The target is the 3'-phosphatase, 5'-polynucleotide kinase from Pbunavirus, possibly one domain of it, and the binder is a nanobody. Everything here is computed: the structures are models, and each verdict on binding is a prediction read from a modelled interface, not a measurement.

Target sequence: MERKPKNGIIIFDLDGCVFDDSHRKSFALERQWDEYHSRLDKDTLNPHAVGRIRNAIDADLMIFFVTGRTDNHFFQTRAKLHRELGIAEHREYELIMRPYGNTEPAPQFKRAVALDILKKIVPRPPEHLWSQ

Starting binder sequence: QVQLVETGGGLVQPGGSLRLSCTASGFTSGSYRTTWYRQAPGKQRELVAVIISGRDETNYTDSVRGRFTISRDNTKNMVYLQMNSLKPEDTAVYYCNVQLPFSWGQGTQVTVSS

Backbone model:
């Protein structure tokens, strides 16, 4: 696999950020996770996040989507990103999902992954990219 | 140091079988989603099969369902792709990938030709 180096990285969350999950949020607040996850395909795109994604693509940044969705939703999530944004895994973005069976709260999981990306993949990032 | 190495590729006649292996070092691969991809010359890389982190749940792209089987041996830190009833259109370089810690192997060539 040969690619020219990307100009940097950018990290997005999916649910509540790229995807508007307001229509199903009440199920999460009531801990009805089966109902919450059964409605993933009904999310709309957040226009602000779409603009940031397009800018990142134009700048040739490596995009990471880091999500609390468990990876049994991998195909569905990958397909939705392709269908609605026209982007492909390992072309414009990398997709990091919570491992199935992981019980860590989603914010803690996502924070840990983001820190790991910063430490392992971009050990010497440009100051302006990481001081945002 | 995290590394993945694909092995088991080769030349086979149509209808034949091959077993690919993805050997992980520097981490425990069973804790992560592992995916096989393939790329034929002049084509985009395509998803072939996935095995979900922490269990044996699997899924496949339609063109290989019923012919290919992904499996895992955590005692050897290995993931396999058993490829049966091979067709010329299966000719490609096959890659394994793990989600975390963002590792790819170098690929193994599979050629199906009479």
């Amino acid at each position: 696999m040969e690619r020219k180096p990307k100009n940097g990285i950018i990290i997005f969350d999916l649910d509540g950020c790229v995807f508007d999950d307001s229509h199903r949020k009440s199920f999460a607040l009531e801990r009805q996770w089966d109902e919450y996850h059964s409605r993933l395909d009904k999310d709309t795109l957040n226009p602000h996040a779409v603009g940031r994604i397009r800018n990142a693509i134009d700048a040739d940044l490596m995009i990471f989507f880091v999500t609390g969705r468990t990876d049994n939703h991998f195909f569905q999530t990958r397909a939705k990103l392709h269908r609605e944004l026209g982007i492909a895994e390992h072309r414009e973005y990398e997709l990091i999902m919570r491992p199935y069976g992981n019980t860590e709260p989603a914010p803690q999981f996502k924070r840990a992954v983001a820190l790991d990306i910063l430490k392992k993949i971009v050990p010497r990032p440009p100051e302006h990219l990481w001081s945002q | 140091q995290v590394q993945l190495v694909e092995t088991g590729g080769g030349l086979v006649q149509p209808g034949g079988s091959l077993r690919l292996s993805c050997t992980a070092s520097g981490f425990t691969s069973g804790s992560y989603r592992t995916t096989w991809y393939r790329q034929a010359p002049g084509k985009q890389r395509e998803l072939v099969a996935v095995i979900i982190s922490g269990r044996d749940e699997t899924n496949y792209t339609d063109s290989v369902r019923g012919r290919f089987t992904i499996s895992r041996d955590n005692t050897k830190n290995m993931v396999y792709l058993q490829m049966n009833s091979l067709k010329p259109e299966d000719t490609a370089v096959y890659y394994c990938n793990v989600q975390l810690p963002f590792s790819w192997g170098q690929g193994t060539q599979v050629t199906v030709s009479s």

In the starting model, all three binding loops and part of the framework face the target. In CDR1, Arg33 forms a salt bridge with target Glu89, packs against Asp71 and Phe74, and hydrogen-bonds to the backbone of Leu95. In CDR2, Val50 and Asn59 lie on the target's phenylalanines 74 and 75, while Ile52, Ser53 and Arg55 work around Asp71, Asn72, Pro99 and Tyr100. In CDR3, Gln99, Leu100 and Phe102 cover a greasy patch centered on Ile96. Framework residues Tyr37, Leu47 and Trp104 fill in the edges, near His90 and Arg78.

Cover each Solution and make your own guess first. A swap is carried forward only when its variant becomes the best design so far.

Variant 1: Leu100 and Phe102

Problem: Would leucine 100 to valine together with phenylalanine 102 to valine be considered an affinity-maturing change? Both residues are in CDR3. Leu100 packs on target Ile96; Phe102 reaches Phe64, Ile96, Ile117 and Ile121.

Solution: No, the pair is predicted to erode affinity, and the starting design stays the best. Val102 keeps only Ile96, and Val100 shifts to Pro99. The smaller side chains probably cover less of the greasy patch, though this variant can't say which swap matters more.

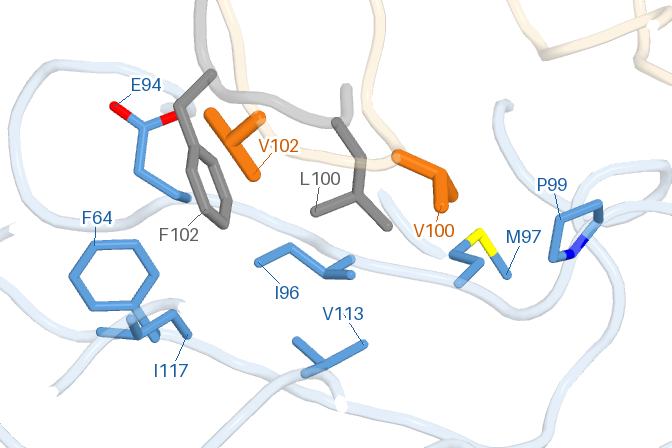
Leucine 100 to valine and phenylalanine 102 to valine near target Phe64, Ile96 and Ile117, with old side chains gray, new ones orange and the target blue. Each close-up shows one of several predicted models, with close polar atoms joined by dashes; the text counts only contacts that most of the models share.

Variant 2: Ser53 and Gln99

Problem: Does serine 53 to proline with glutamine 99 to glutamate improve binding, or is it a liability? Ser53, in CDR2, hydrogen-bonds to Asp71 through both backbone and side chain, bonds to the backbone of Tyr100 and packs on Pro99. Gln99, in CDR3, packs on Ile96 and Met97 and hydrogen-bonds to Met97's backbone.

Solution: It's a liability, and a large one by prediction; the best design so far is unchanged. The model can't place the new residues reliably, so there are no new contacts to read. Losing serine's hydroxyl and adding a negative charge may both hurt, but the two effects can't be separated here.

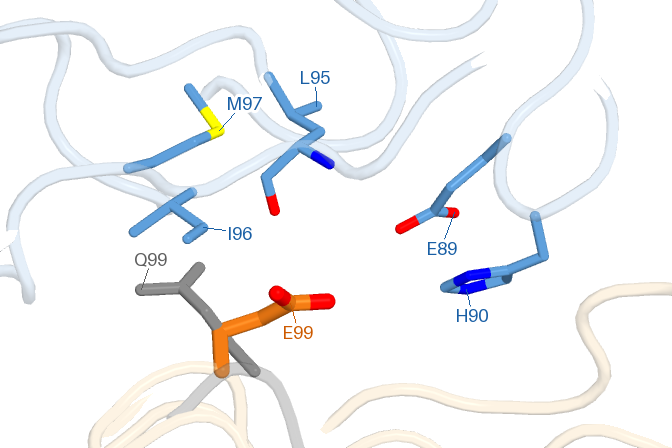
Glutamine 99 to glutamate, beside target Ile96 and Met97.

Variant 3: Arg33 to threonine

Problem: For binding to the target, is the arginine 33 to threonine variant an upgrade or a downgrade? This CDR1 arginine holds the salt bridge with Glu89, packs on Asp71 and Phe74, and bonds to the backbone of Leu95.

Solution: A downgrade, predicted to be severe, so Arg33 stays. No trustworthy placement emerges for Thr33. The likely reason is charge: threonine is polar but neutral, and cannot form a salt bridge with Glu89.

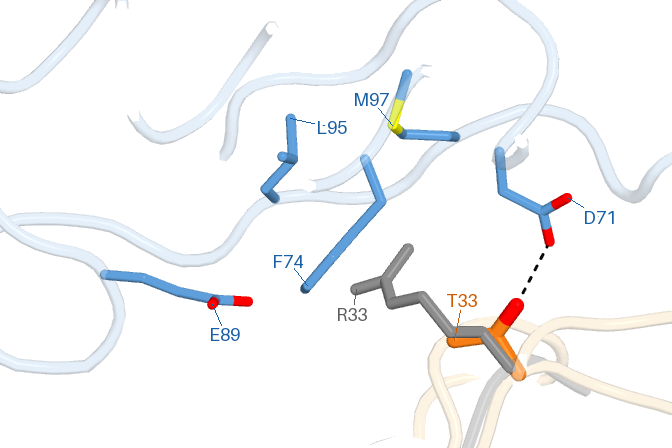
Arginine 33 to threonine, beside target Asp71, Phe74 and Glu89.

Variant 4: Arg33 to alanine

Problem: Would arginine 33 to alanine be considered an affinity-maturing change? The starting contacts are the same: Glu89, Asp71, Phe74 and the backbone of Leu95.

Solution: No, it is predicted to erode affinity heavily, and the best design so far stands. Again the model gives no dependable position for the new residue. Alanine is small and uncharged, so it probably leaves the acidic Glu89 without a partner.

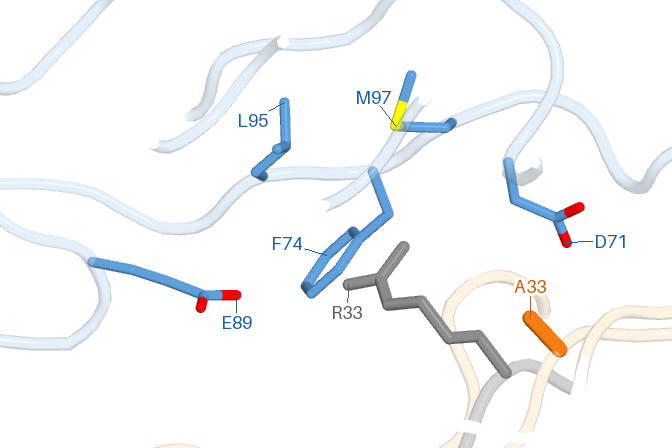
Arginine 33 to alanine, beside target Asp71, Phe74 and Glu89.

Variant 5: Arg33 to proline

Problem: Does arginine 33 to proline improve binding, or is it a liability? The same arginine, with the same salt bridge and packing, is replaced by a rigid, nonpolar residue.

Solution: It's a liability, with another large predicted loss, and Arg33 is kept. Pro33 has no reliable modelled pose either. Threonine, alanine and proline differ in shape and polarity, but all lack the positive charge, which is the simplest shared explanation.

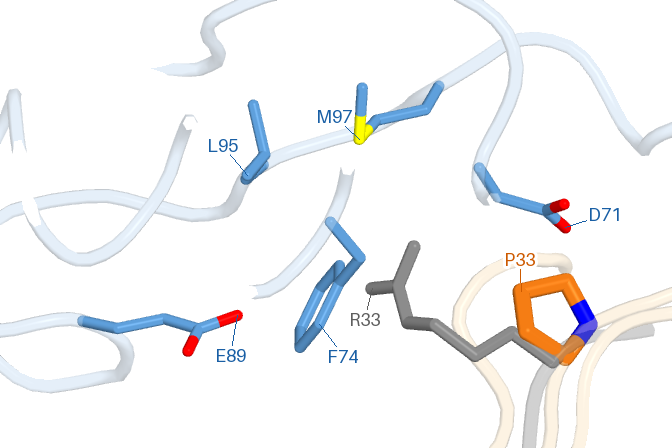
Arginine 33 to proline, beside target Asp71, Phe74 and Glu89.

Variant 6: Leu100 to valine

Problem: For binding to the target, is the leucine 100 to valine variant an upgrade or a downgrade? This swap appeared in the first variant; here it stands alone, with Phe102 intact. Leu100 packs on Ile96.

Solution: Neither; it's predicted to be a sideways move, and the best design so far keeps its leucine. Val100 only grazes Ile96, yet little is lost. Set beside the first variant, this suggests that the loss there comes mainly from shrinking Phe102, or from making both swaps at once.

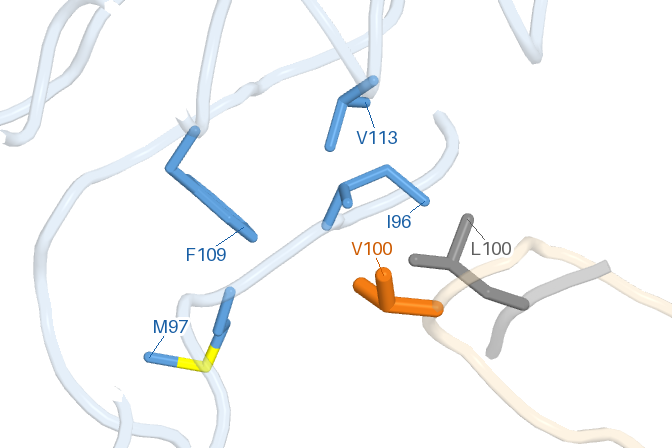
Leucine 100 to valine, beside target Ile96 and Met97.

Variant 7: Ser53 to threonine

Problem: Would serine 53 to threonine be considered an affinity-maturing change? Ser53 makes its hydrogen bonds to Asp71 and to the backbone of Tyr100, and packs on Pro99.

Solution: No, affinity is predicted to stay flat, and serine remains. Thr53 keeps a hydrogen bond to Asp71 and the packing on Pro99, but its other hydrogen bonds disappear from the model. Nearby, the binder's Tyr32 now packs on Pro99. Threonine retains a hydroxyl, which may be why the swap is tolerated.

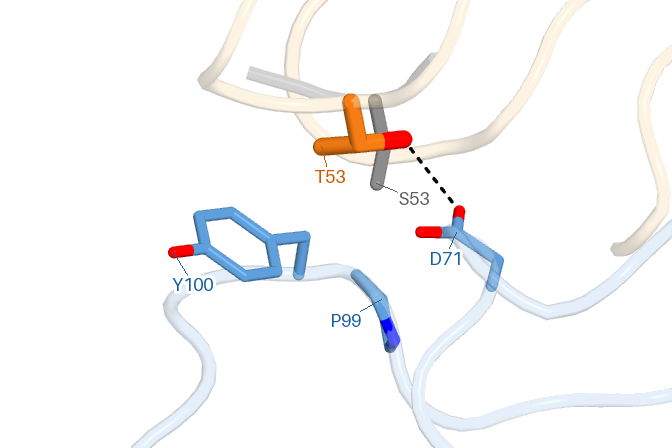
Serine 53 to threonine, beside target Asp71, Pro99 and Tyr100.

Variant 8: Ser29 to isoleucine

Problem: Does serine 29 to isoleucine improve binding, or is it a liability? Ser29 is in CDR1 and has no steady contact with the target.

Solution: It improves binding, by prediction, and isoleucine 29 is carried forward in the new best design so far. Ile29 doesn't touch the target steadily either. The one new contact is elsewhere, where the binder's Pro101 packs on Lys120. The contacts don't really explain the gain.

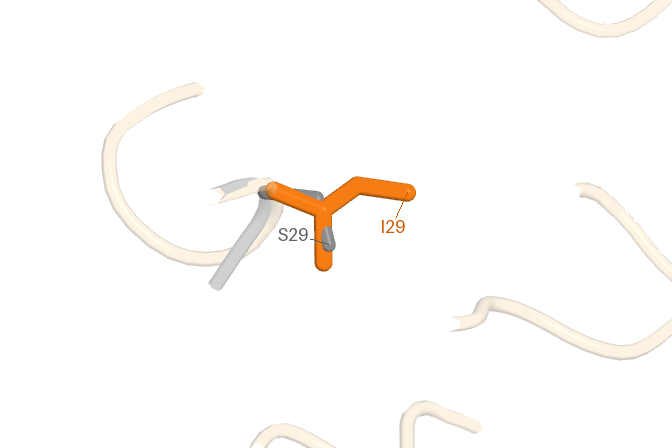
Serine 29 to isoleucine, with no target residue close enough to be drawn.

Variant 9: Ile52 and Glu57

Problem: For binding to the target, is the variant with isoleucine 52 to alanine and glutamate 57 to threonine an upgrade or a downgrade? Both are in CDR2. Ile52 packs on Asp71, Asn72 and Tyr100; Glu57 only brushes Asn72.

Solution: An upgrade, by prediction. Both swaps join isoleucine 29 in the best design so far. Ala52 now packs on Asn72 alone, while Thr57 settles against Asn72 as well. Removing a negative charge close to Asp71 may help, but the swaps came together, so neither can be credited alone.

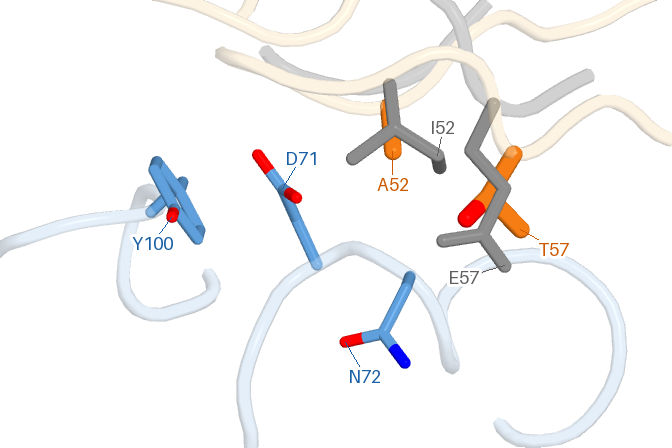
Isoleucine 52 to alanine and glutamate 57 to threonine, near target Asp71, Asn72 and Tyr100.

Variant 10: Gly54 to aspartate

Problem: Would glycine 54 to aspartate be considered an affinity-maturing change? Gly54, in CDR2, lightly touches Tyr100.

Solution: No, affinity is predicted to stay flat, and glycine stays. Asp54 packs on Tyr100, but the binder's Arg55 loses its own packing there. One contact seems to be traded for another, which would fit the level result.

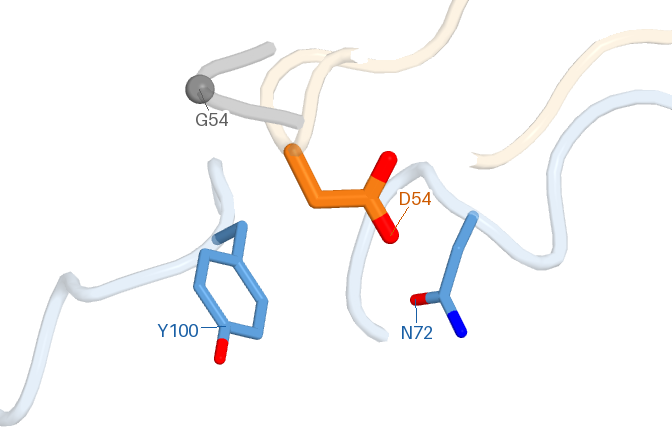
Glycine 54 to aspartate, beside target Asn72 and Tyr100.

Variant 11: Leu100 to tyrosine

Problem: Does leucine 100 to tyrosine improve binding, or is it a liability? Leu100 still packs on Ile96 in the best design so far.

Solution: Neither; it's predicted to be neutral, and leucine is kept. Tyr100 holds Ile96 and adds packing on Asp116, while the binder's Tyr37 loses its packing on Glu89. The larger aromatic ring reaches further, apparently without a net gain.

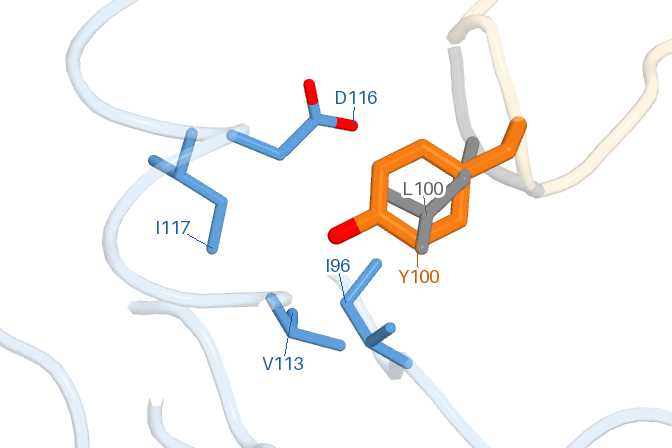
Leucine 100 to tyrosine, beside target Ile96 and Asp116.

Variant 12: Leu100 to glycine

Problem: For binding to the target, is the leucine 100 to glycine variant an upgrade or a downgrade? The same CDR3 leucine, packed on Ile96, now loses its side chain altogether.

Solution: Neither; a sideways move, by prediction, so leucine stays. Gly100 merely skims His90 and Glu94, and Gln99 no longer packs on Met97. Valine, tyrosine and glycine all come out level here, so the side chain at this position probably contributes little.

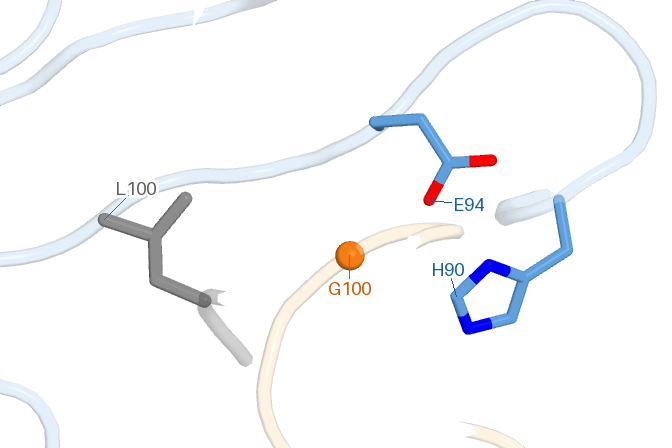
Leucine 100 to glycine, near target His90 and Glu94, with the old binder laid onto the new pose.

Variant 13: Tyr32 and Ser103

Problem: Would tyrosine 32 to serine with serine 103 to arginine be considered an affinity-maturing change? Tyr32, in CDR1, just reaches Asp71. Ser103, in CDR3, has no steady target contact.

Solution: No, the pair is predicted to erode affinity, and both swaps are dropped. Ser32 grazes Asp71 and Pro99, and Arg103 comes near Lys120. Two positive charges close together could be unfavorable, but the loss of the tyrosine ring could matter too; the variant doesn't separate them.

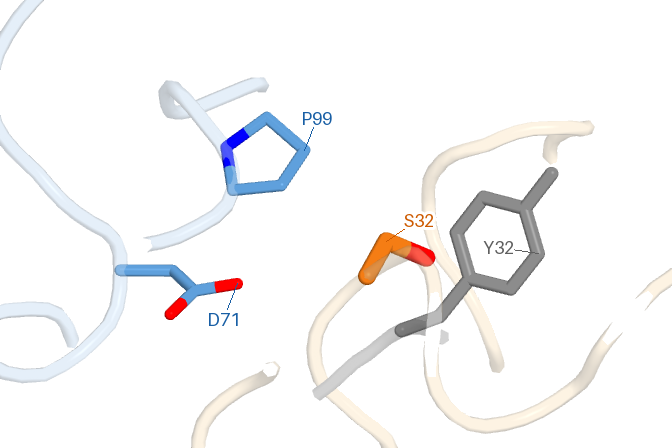
Tyrosine 32 to serine, beside target Asp71 and Pro99.

Variant 14: Arg55 to tyrosine

Problem: Does arginine 55 to tyrosine improve binding, or is it a liability? In the best design so far, this CDR2 arginine hydrogen-bonds to Asn72 and packs on Asn72 and Tyr100.

Solution: Neither; it's predicted to be neutral, and arginine remains. Tyr55 packs on Tyr100 and hydrogen-bonds to it, giving up Asn72. Both side chains are large and can hydrogen-bond, which may be why one stands in for the other.

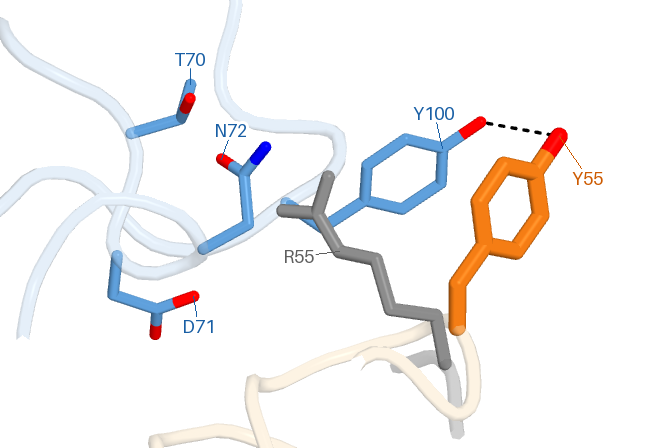
Arginine 55 to tyrosine, beside target Asn72 and Tyr100.

Variant 15: Ala52 to serine

Problem: For binding to the target, is the alanine 52 to serine variant an upgrade or a downgrade? Ala52, carried forward earlier, packs on Asn72.

Solution: Neither; a sideways move, by prediction, and alanine stays. Ser52 packs on both Asp71 and Asn72. Serine is nearly as small as alanine, so it probably fits the same space.

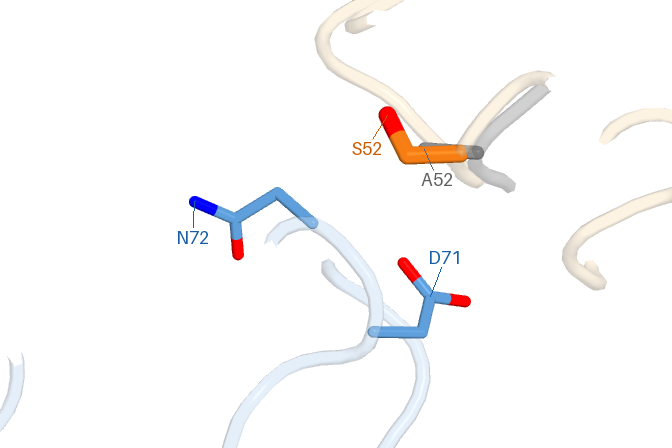
Alanine 52 to serine, beside target Asp71 and Asn72.

Variant 16: Ala52 to lysine

Problem: Would alanine 52 to lysine be considered an affinity-maturing change? The position is the same, with alanine against Asn72 and the acidic Asp71 nearby.

Solution: No, it is predicted to erode affinity, so alanine is kept. Lys52 does pack on Asp71 and Asn72, but Thr57 loses Asn72 and Gln99 loses Ile96. The long side chain is probably too bulky here, whatever its charge offers Asp71.

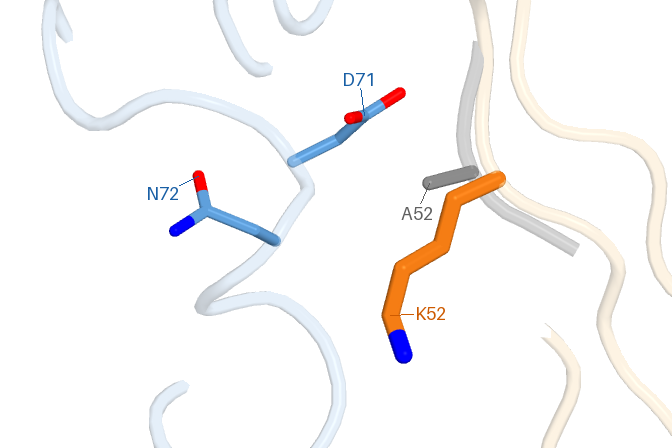
Alanine 52 to lysine, beside target Asp71 and Asn72.

Variant 17: Ser31 and Val50

Problem: Does serine 31 to threonine with valine 50 to leucine improve binding, or is it a liability? Ser31, in CDR1, lightly touches Pro99. Val50, in CDR2, packs on Phe74.

Solution: It's a liability, by prediction, and neither swap is kept. Thr31 touches Pro99 as lightly as before, and Leu50 packs on both Phe74 and Phe75, yet Leu100 loses Ile96. The local contacts look no poorer, so they don't explain the loss, and the two swaps can't be told apart.

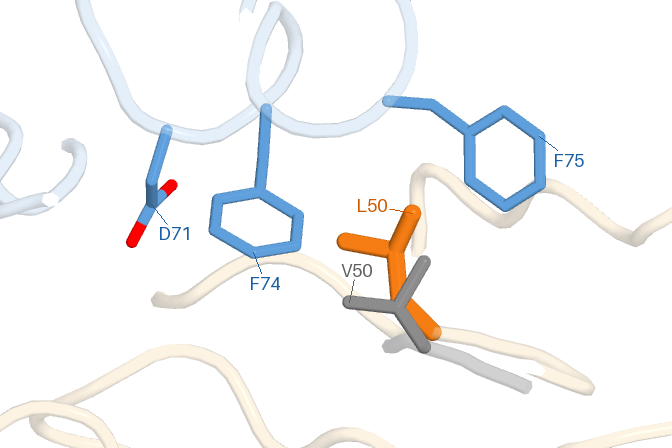
Valine 50 to leucine, beside target Phe74 and Phe75.

Variant 18: Pro101 to valine

Problem: For binding to the target, is the proline 101 to valine variant an upgrade or a downgrade? Pro101, in CDR3, barely meets Ile121.

Solution: An upgrade, by prediction, and valine 101 is carried forward. Val101 has no steady target contact of its own, but the backbone of neighboring Leu100 now hydrogen-bonds to Lys120. Valine is less rigid than proline, which may let the loop settle differently.

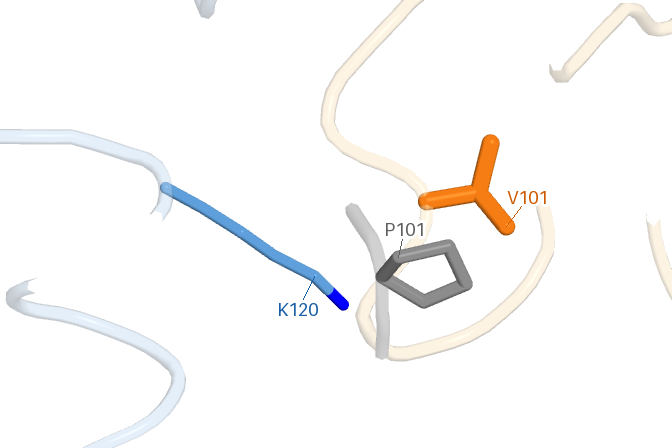
Proline 101 to valine, near target Lys120.

The overall best

The last variant is the best of all. It carries isoleucine 29, alanine 52, threonine 57 and valine 101, and is predicted to bind far better than the starting design, though its modelled interface earns only moderate confidence.

Final binder sequence: QVQLVETGGGLVQPGGSLRLSCTASGFTIGSYRTTWYRQAPGKQRELVAVIASGRDTTNYTDSVRGRFTISRDNTKNMVYLQMNSLKPEDTAVYYCNVQLVFSWGQGTQVTVSS

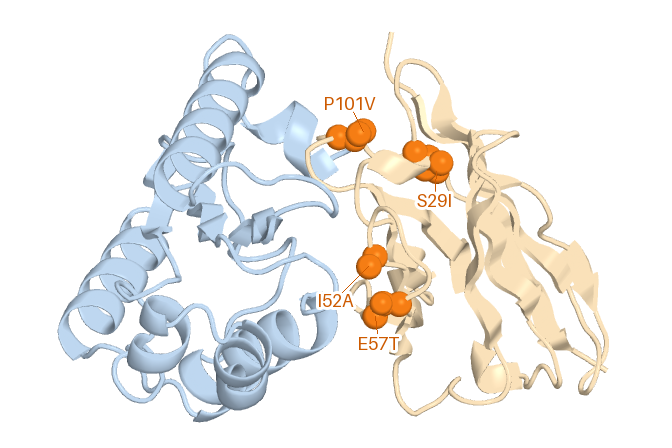
The whole final complex, with the target pale blue, the binder pale orange and the side chains that differ from the start shown as orange spheres.

What this target wants from a binder

The predictions most clearly favor a positive charge at binder position 33, facing target Glu89 and Asp71: every neutral replacement tried there is heavily penalized. They also favor a large aromatic at 102 over the target's greasy patch of Phe64, Ile96 and Ile121, although the evidence comes from a paired swap read beside a single one.

At 52, close to Asp71 and Asn72, small side chains look best. Alanine and serine score alike and lysine does worse; alanine's advantage over isoleucine is less certain, because threonine 57 arrived with it. At 53, a small hydroxyl residue suits Asp71, and either serine or threonine will do. Proline there and glutamate at 99 are best avoided, though they were only tried together.

Positions 54, 55 and 100 tolerate the changes tried, so they are poor places to expect large gains. Valine at 50 and tyrosine at 32 are safer left alone, with the doubt that each was changed alongside another residue. Finally, isoleucine 29 and valine 101 are predicted to help without steady target contacts of their own, a reminder that residues beside the interface can matter too.